# Reshaping a minibinder for a fungal RanBD1 domain

The starting design was a 75-residue minibinder with two main helices, and it had no confidently predicted position on its target, a RanBD1 domain-containing protein from Agaricomycetes. All structures and binding effects here are model predictions, which experiments might not bear out.

Target: MRVKKRQINPAYKVDTTTVVLTGEEDEETIHQVLGKLYVLLLPQNKWTERGTGQLRLNVRRFGGGGARLLMRKEAVLTVILDVTLFPGMKCFLAQDPRYIRFNAIEEGVTIHYSLRW

Starting binder: NEKSLTYSEVLAKIAFALIYLSFIKRYAKVKKKKEEEGEEGEEEEEEEEEELEEELRFLLRKLINFFNRYFRSSQ

Modelled complex:
């Protein structure tokens, strides 16, 4: 049985489409919520929409229980948020209960995020 | 204040916030549907709200127990 029928499996190799690695294979999603992500741009002090998608709270299955917030833009699936949880991380409900605010530290800079449902 | 939240406390706080938002969204949808149906839906809407609240309490209790087991409460 020779595997040279290329028209049957041209780009259907396991490594290109059916095995697209998302980086979440070793994680469990505890919960997810659909929302619109905003990032606070400085110095304009302006909340700017980054995209809409599912915000996932993922915890590693092994290796000490590390967790992160991961969000991909709907349809395109590009990553628009990837924030590892850390001690002292701030997260709170805004005055409008439809919003959560949380922060990340990227290259020593605090980045402020907001999620609207 | 330097008493920052531990990793486990941050994880729990975020988990509760996301779950709460999910239920608030469903709750708001139920209320909007009731307004469109008028008077006839008022009694039915109360039952749906009570059921959602019970489900929320039940889920939150389960998650609290899960986190306590998983992180071995240090208390």
């Amino acid at each position: 049985m020779r595997v040279k029928k290329r028209q049957i499996n041209p780009a259907y190799k396991v490594d290109t489409t059916t095995v697209v690695l998302t980086g979440e294979e070793d994680e469990e999603t505890i919960h997810q919520v659909l929302g619109k992500l905003y990032v606070l741009l400085l110095p304009q002090n302006k909340w700017t929409e980054r995209g809409t998608g599912q915000l996932r709270l993922n915890v590693r299955r092994f290796g000490g229980g590390g967790a992160r917030l991961l969000m991909r833009k709907e349809a395109v699936l590009t990553v628009i948020l990837d924030v590892t949880l850390f001690p002292g991380m701030k997260c709170f409900l805004a005055q409008d209960p439809r919003y959560i605010r949380f922060n990340a530290i990227e290259e020593g800079v605090t980045i402020h995020y907001s999620l609207r449902w | 204040n330097e008493k920052s939240l531990t990793y486990s406390e941050v994880l729990a706080k975020i988990a509760f916030a996301l779950i709460y938002l999910s239920f608030i969204k469903r709750y708001a949808k139920v209320k909007k549907k009731k307004e469109e149906e008028g008077e006839e839906g008022e009694e039915e809407e109360e039952e749906e709200e009570e059921e959602l609240e019970e489900e929320l309490r039940f889920l939150l209790r389960k998650l609290i127990n899960f986190f306590n087991r998983y992180f071995r409460s240090s208390q």

Substitutions were always in the binder, and their contact partners in the target.

## Step 1

Leucine went in place of Tyr7 and arginine in place of Lys25 on helix 1, with glutamate in place of Phe67 on helix 2. None had reliable contacts beforehand. Predicted binding improved, making this the running best. Leu7 packed against target Leu85 and Phe86, plausibly a hydrophobic anchor. Arg25 touched Trp117 and hydrogen-bonded to Leu34's backbone, while Glu67 found no steady partner.

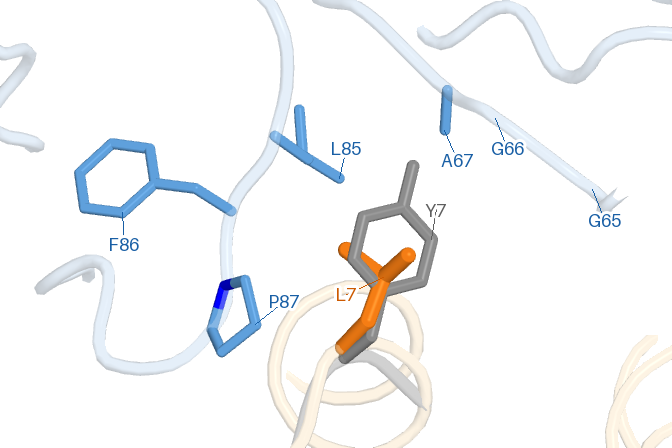
Leucine in place of Tyr7 near target Leu85 and Phe86, with the old side chain gray, the new orange and the target blue. The close-ups each come from a single predicted structure, whose polar contacts are dashed; only those that persist from model to model count as bonds in the text.

## Step 2

Prolines went in place of Val10 and Ile14, both touching target Leu85 and Met89, and glutamate in place of Arg69, which salt-bridged target Glu28. Computed binding fell sharply, and no reliable pose remained. The prolines probably disrupted helix 1, and Glu69 may have repelled Glu28.

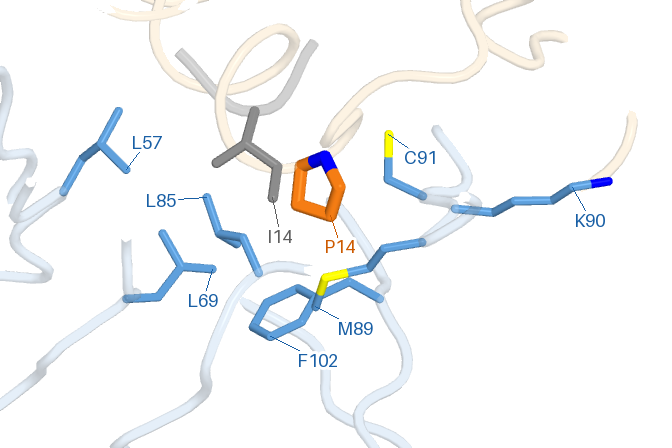
Proline in place of Ile14, with target Leu57, Leu85 and Met89.

## Step 3

This step put lysine in place of loop residue Ser4, threonine in place of Leu11 and phenylalanine in place of Ile14. Ser4 had grazed target Pro87 and Gly88; the others shared Leu57 and Leu85. Predicted binding was essentially unchanged, so the running best stood. Phe14 gained target Phe102 while Thr11 lost Val59, perhaps cancelling out.

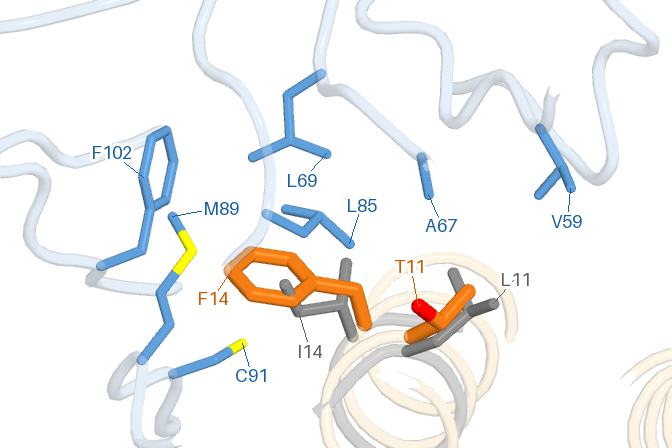
Phenylalanine in place of Ile14 and threonine in place of Leu11, with target Val59 and Phe102.

## Step 4

Asparagine went in place of Leu11, glutamate in place of Leu18 and valine in place of Arg25. Both leucines had faced target Leu57, and Arg25 had bonded to Leu34. The variant ranked far lower and could not be placed confidently. Polar groups likely suited this oily surface poorly.

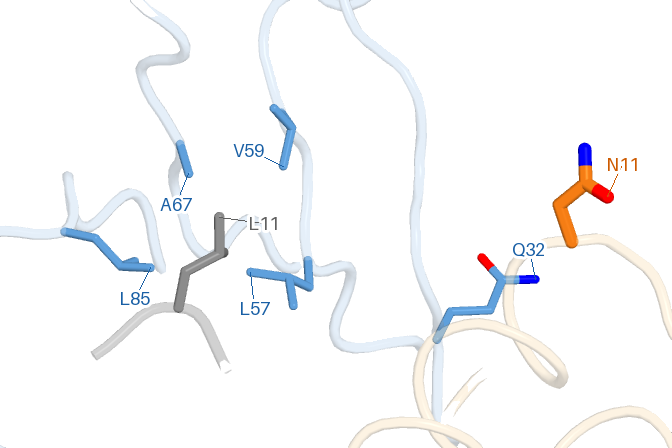
Asparagine in place of Leu11, overlaid on the earlier pose near target Leu57 and Val59.

## Step 5

Next came phenylalanine in place of Leu18, glutamate in place of Leu21 and tyrosine in place of Leu59. Leu18 and Leu59 had brushed target His31, and Leu21 had rested on Ile100. Predicted binding was greatly reduced, with the pose uncertain. Burying a charge against Ile100 is one possible cause.

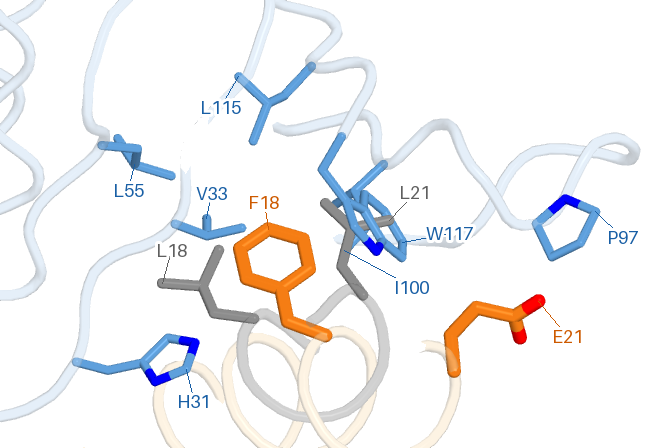
Phenylalanine in place of Leu18 and glutamate in place of Leu21, with target Val33 and Ile100.

## Step 6

Proline went in place of Ala15, glutamate in place of Tyr20 and isoleucine in place of Lys62. The originals had respectively grazed target Leu57, covered Leu93 and hydrogen-bonded to Ile30's backbone. The design was far inferior by the score and lacked a dependable pose. Helix distortion or lost contacts could explain that.

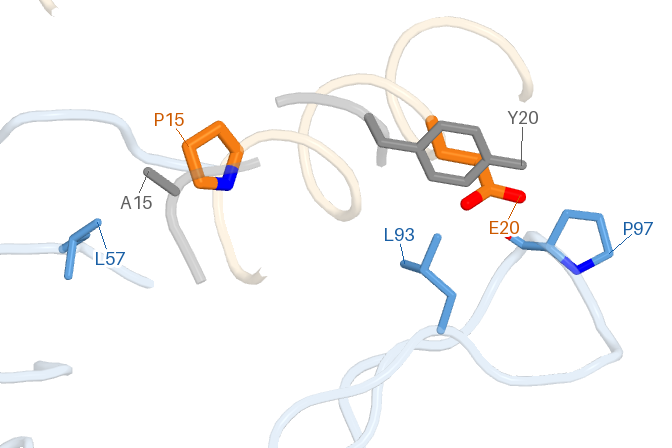
Glutamate in place of Tyr20 and proline in place of Ala15, overlaid on the earlier pose near target Leu57 and Leu93.

## Step 7

This step combined phenylalanine in place of Ile14, arginine in place of Ile19 and asparagine in place of Ile24. The isoleucines had respectively touched the target's Leu69 pocket, His31 and Trp117. Computed binding rose substantially, giving a new running best. Phe14 again reached target Phe102, Arg19 stayed on His31, and Asn24 only skimmed Pro97 and Trp117. A fuller pocket, this time with Leu11 intact, may have contributed.

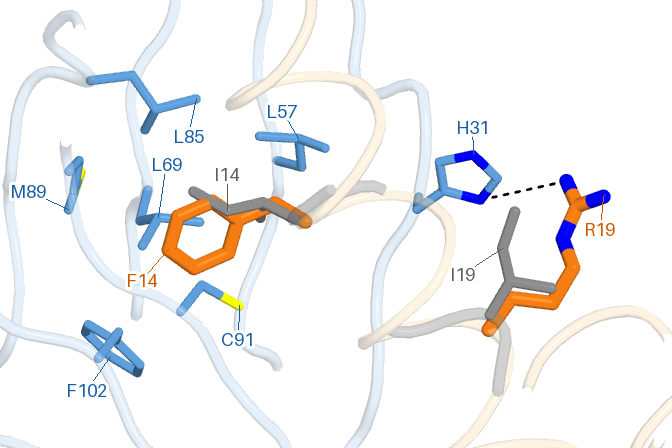
Phenylalanine in place of Ile14 and arginine in place of Ile19, with target Phe102 and His31.

## Step 8

Tyrosine went in place of Ala15, glutamine in place of Asn24 and lysine in place of Leu60. Ala15 had touched target His31, while Asn24 had skimmed Trp117 and Leu60 had skimmed Leu93. The variant ranked higher and became the running best. Tyr15 spanned target Ile30, His31 and Leu57, and Gln24 settled against Pro97 and Trp117. Longer side chains apparently closed gaps.

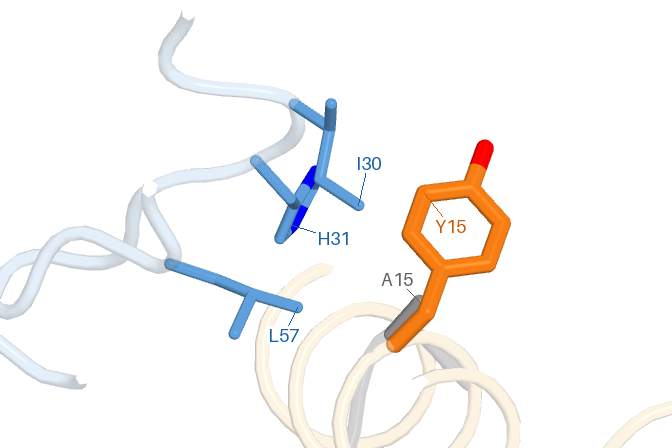
Tyrosine in place of Ala15, with target Ile30, His31 and Leu57.

## Step 9

Lysine went in place of Glu2, phenylalanine in place of Leu5 and isoleucine in place of Ala28. Glu2 had brushed target Lys90, Leu5 had bonded backbone-to-backbone with Gly88, and Ala28 had touched Trp117. Computed binding went down. Lys2 had no steady partner and Val10 left target Pro87, but the contacts offered no clear explanation.

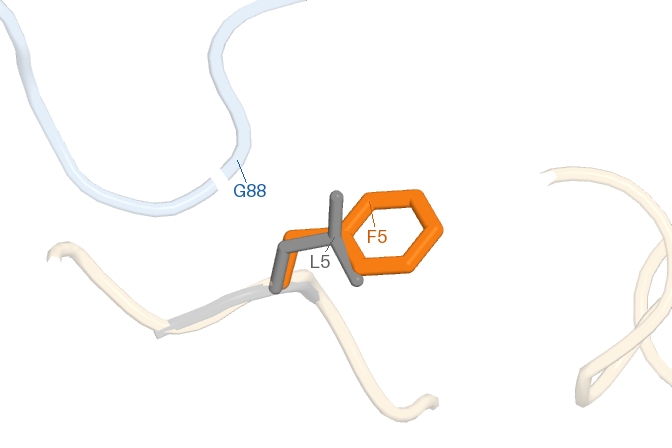
Phenylalanine in place of Leu5, with target Gly88.

## Step 10

Phenylalanines went in place of Leu11, which lay on target Val59, and Leu21, on Ile100 and Leu115. Glutamine went in place of Leu63, on Leu93. Predicted binding was much reduced. Both rings touched more residues, yet binder Phe14 and Leu18 lost target Leu57, suggesting that extra bulk had displaced the helix.

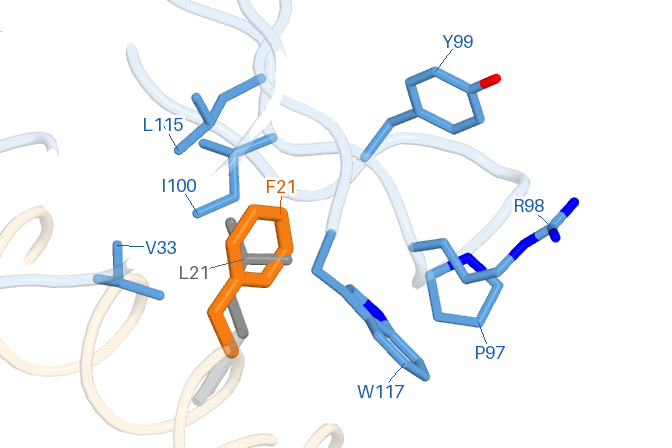
Phenylalanine in place of Leu21, with target Ile100, Leu115 and Trp117.

## Step 11

Here aspartate went in place of Leu5, tyrosine in place of Leu18 and arginine in place of Lys60. The originals had respectively bonded to target Gly88, packed on Leu55 and Leu57, and grazed Leu93. The design ranked far lower, without a credible pose. As in step 5, a ring at position 18 may have been too large.

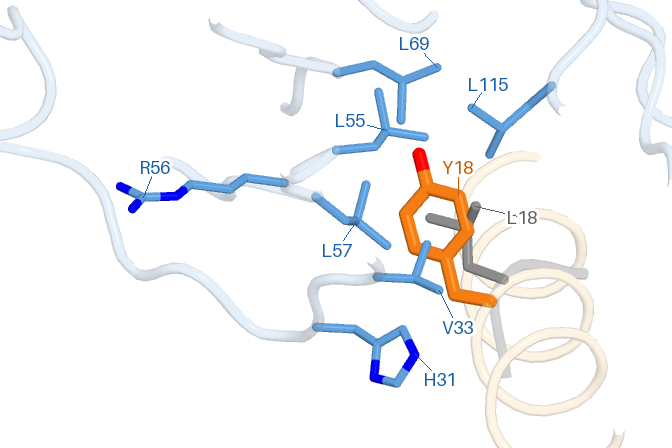
Tyrosine in place of Leu18, with target Leu55 and Leu57.

## Step 12

Glutamine went in place of Lys13, alanine in place of Leu18 and tryptophan in place of Ala28. Their respective partners had been target Cys91, the Leu55–Leu57 pair and Trp117. The result was inferior by the score. Gln13 and Trp28 kept those contacts, but Ala18 touched only target His31, probably leaving a hollow.

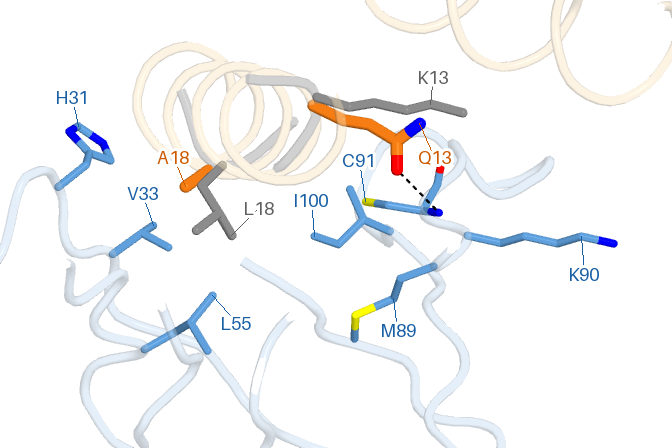
Alanine in place of Leu18 and glutamine in place of Lys13, with target Leu55 and Cys91.

## Step 13

This step put glutamate in place of Leu11, serine in place of Leu21 and glutamine in place of Glu67. The leucines had covered the target's Val59 and Ile100 patches, while Glu67 had grazed Cys91. Computed binding dropped steeply. Glu11 lost target Leu57 and Val59, and Ser21 reached only Trp117, so both hydrophobic patches were likely left poorly covered.

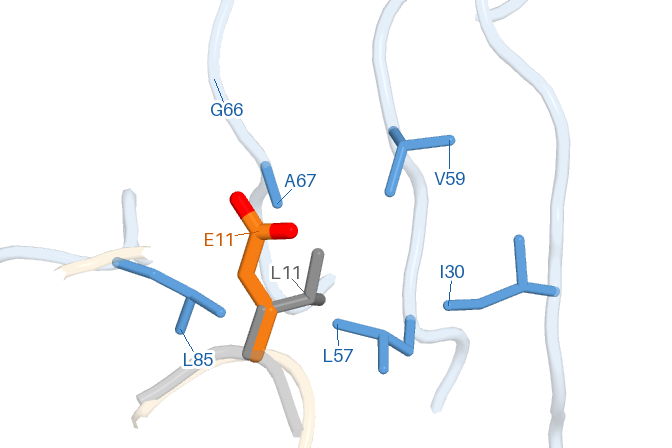
Glutamate in place of Leu11, with target Leu57, Val59 and Leu85.

## Step 14

Isoleucine went in place of Leu7, phenylalanine in place of Tyr15 and tyrosine in place of Ser22. Leu7 had touched target Leu85, Tyr15 had reached Leu57, and Ser22 had hydrogen-bonded to His31. The variant ranked lower. All three interactions disappeared, and any of these losses could have mattered.

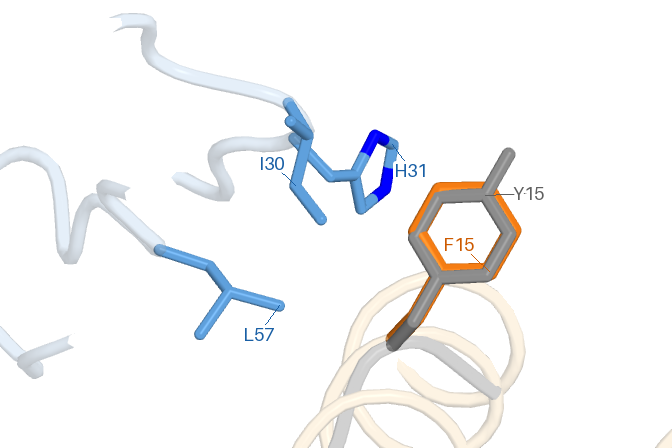
Phenylalanine in place of Tyr15, with target Ile30, His31 and Leu57.

## Step 15

Leucine went in place of Phe14, serine in place of Leu18 and methionine in place of Leu63. The first two had shared target Leu57, and Leu63 had lain on Leu93. Predicted binding was severely reduced, leaving no trustworthy pose. Shrinking two neighboring core side chains plausibly removed too much packing.

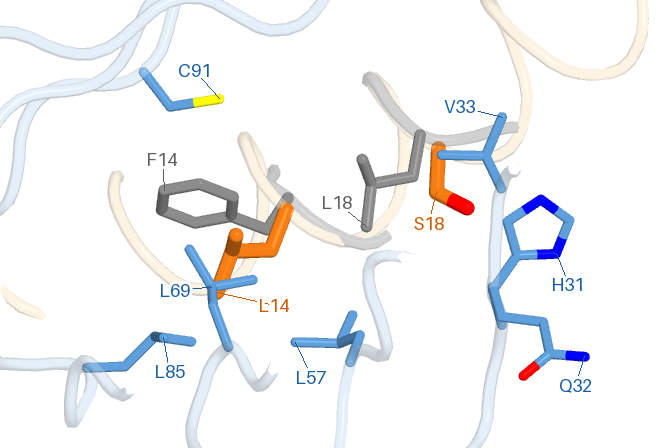
Leucine in place of Phe14 and serine in place of Leu18, overlaid on the earlier pose near target Leu57 and Leu69.

## Step 16

Phenylalanine went in place of Leu5, isoleucine in place of Phe14 and glutamine in place of Ser22. The originals had respectively bonded to target Gly88, reached Phe102 and bonded to His31. Computed binding went down. Both hydrogen bonds survived, but Ile14 fell short of Phe102, consistent with that pocket preferring a ring.

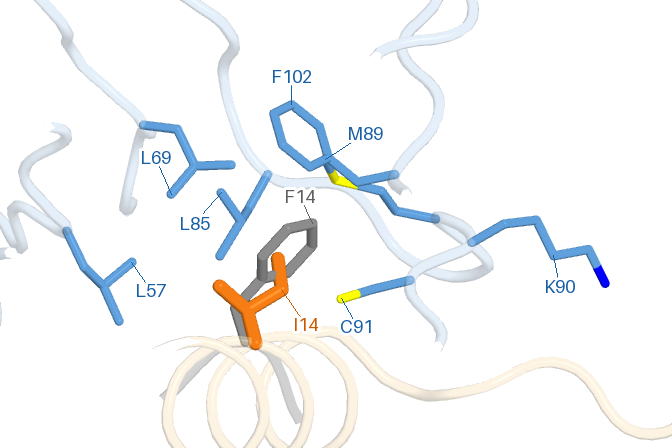
Isoleucine in place of Phe14, with target Leu69, Cys91 and Phe102.

## Step 17

Methionine went in place of Lys13 and lysine in place of Arg25. The old residues had hydrogen-bonded to the backbones of target Cys91 and Leu34, respectively. The design was superior by the score and became the running best. Both bonds vanished, while Met13 packed on target Lys90 and Cys91, and binder Leu21 gained Trp117. Better nonpolar packing may have outweighed them.

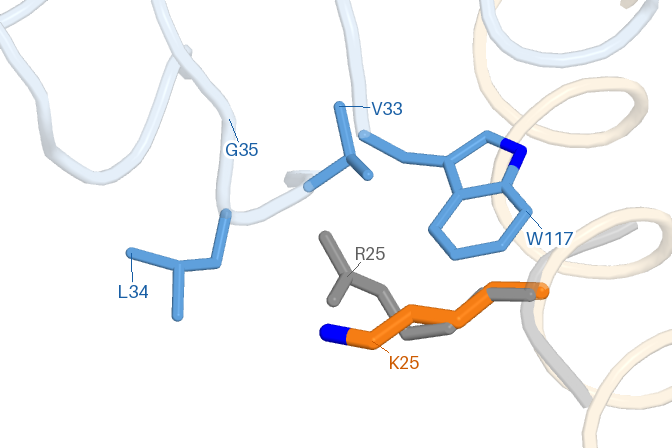
Lysine in place of Arg25, with target Leu34 and Trp117.

## What this target wants

The best design overall, from step 17, ranked far above the start and had a confidently predicted interface.

Final binder: NEKSLTLSEVLAMFYFALRYLSFQKRYAKVKKKKEEEGEEGEEEEEEEEEELEEELRFLKRKLINFENRYFRSSQ

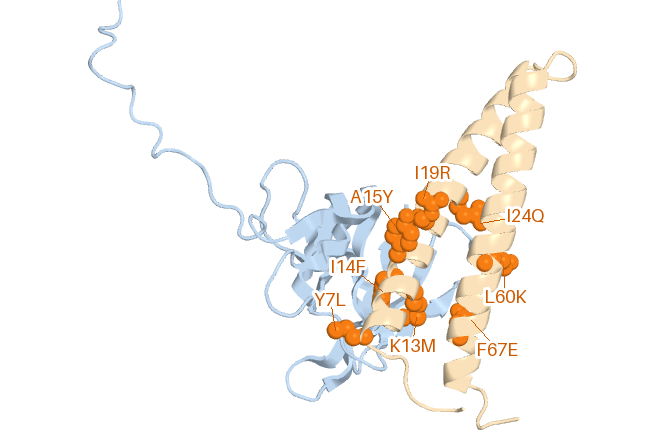
The final complex, with the target pale blue, the binder pale orange and side chains differing from the start as orange spheres.

Because substitutions came in groups, individual preferences remain inferences. The predictions favored a hydrophobic stripe along helix 1: Leu7 and Val10 against target Leu85, an aromatic Phe14 reaching Phe102, and medium-sized leucines at 11, 18 and 21 against target Val59, Leu55 and Ile100, respectively.

Around that core, they favored binder Tyr15 and a hydrogen-bonding Ser22 at target His31, Met13 on Cys91, and Tyr20 on Leu93. Helix 2 added Leu63, Glu67, Tyr70 and Phe71 around target Phe92 and Leu93. Polar and charged side chains fitted at binder positions 19, 24 and 25.

The predictions argued against prolines in helix 1, against rings or charges at binder positions 11, 18 and 21, and against shrinking 14, 18 or 21.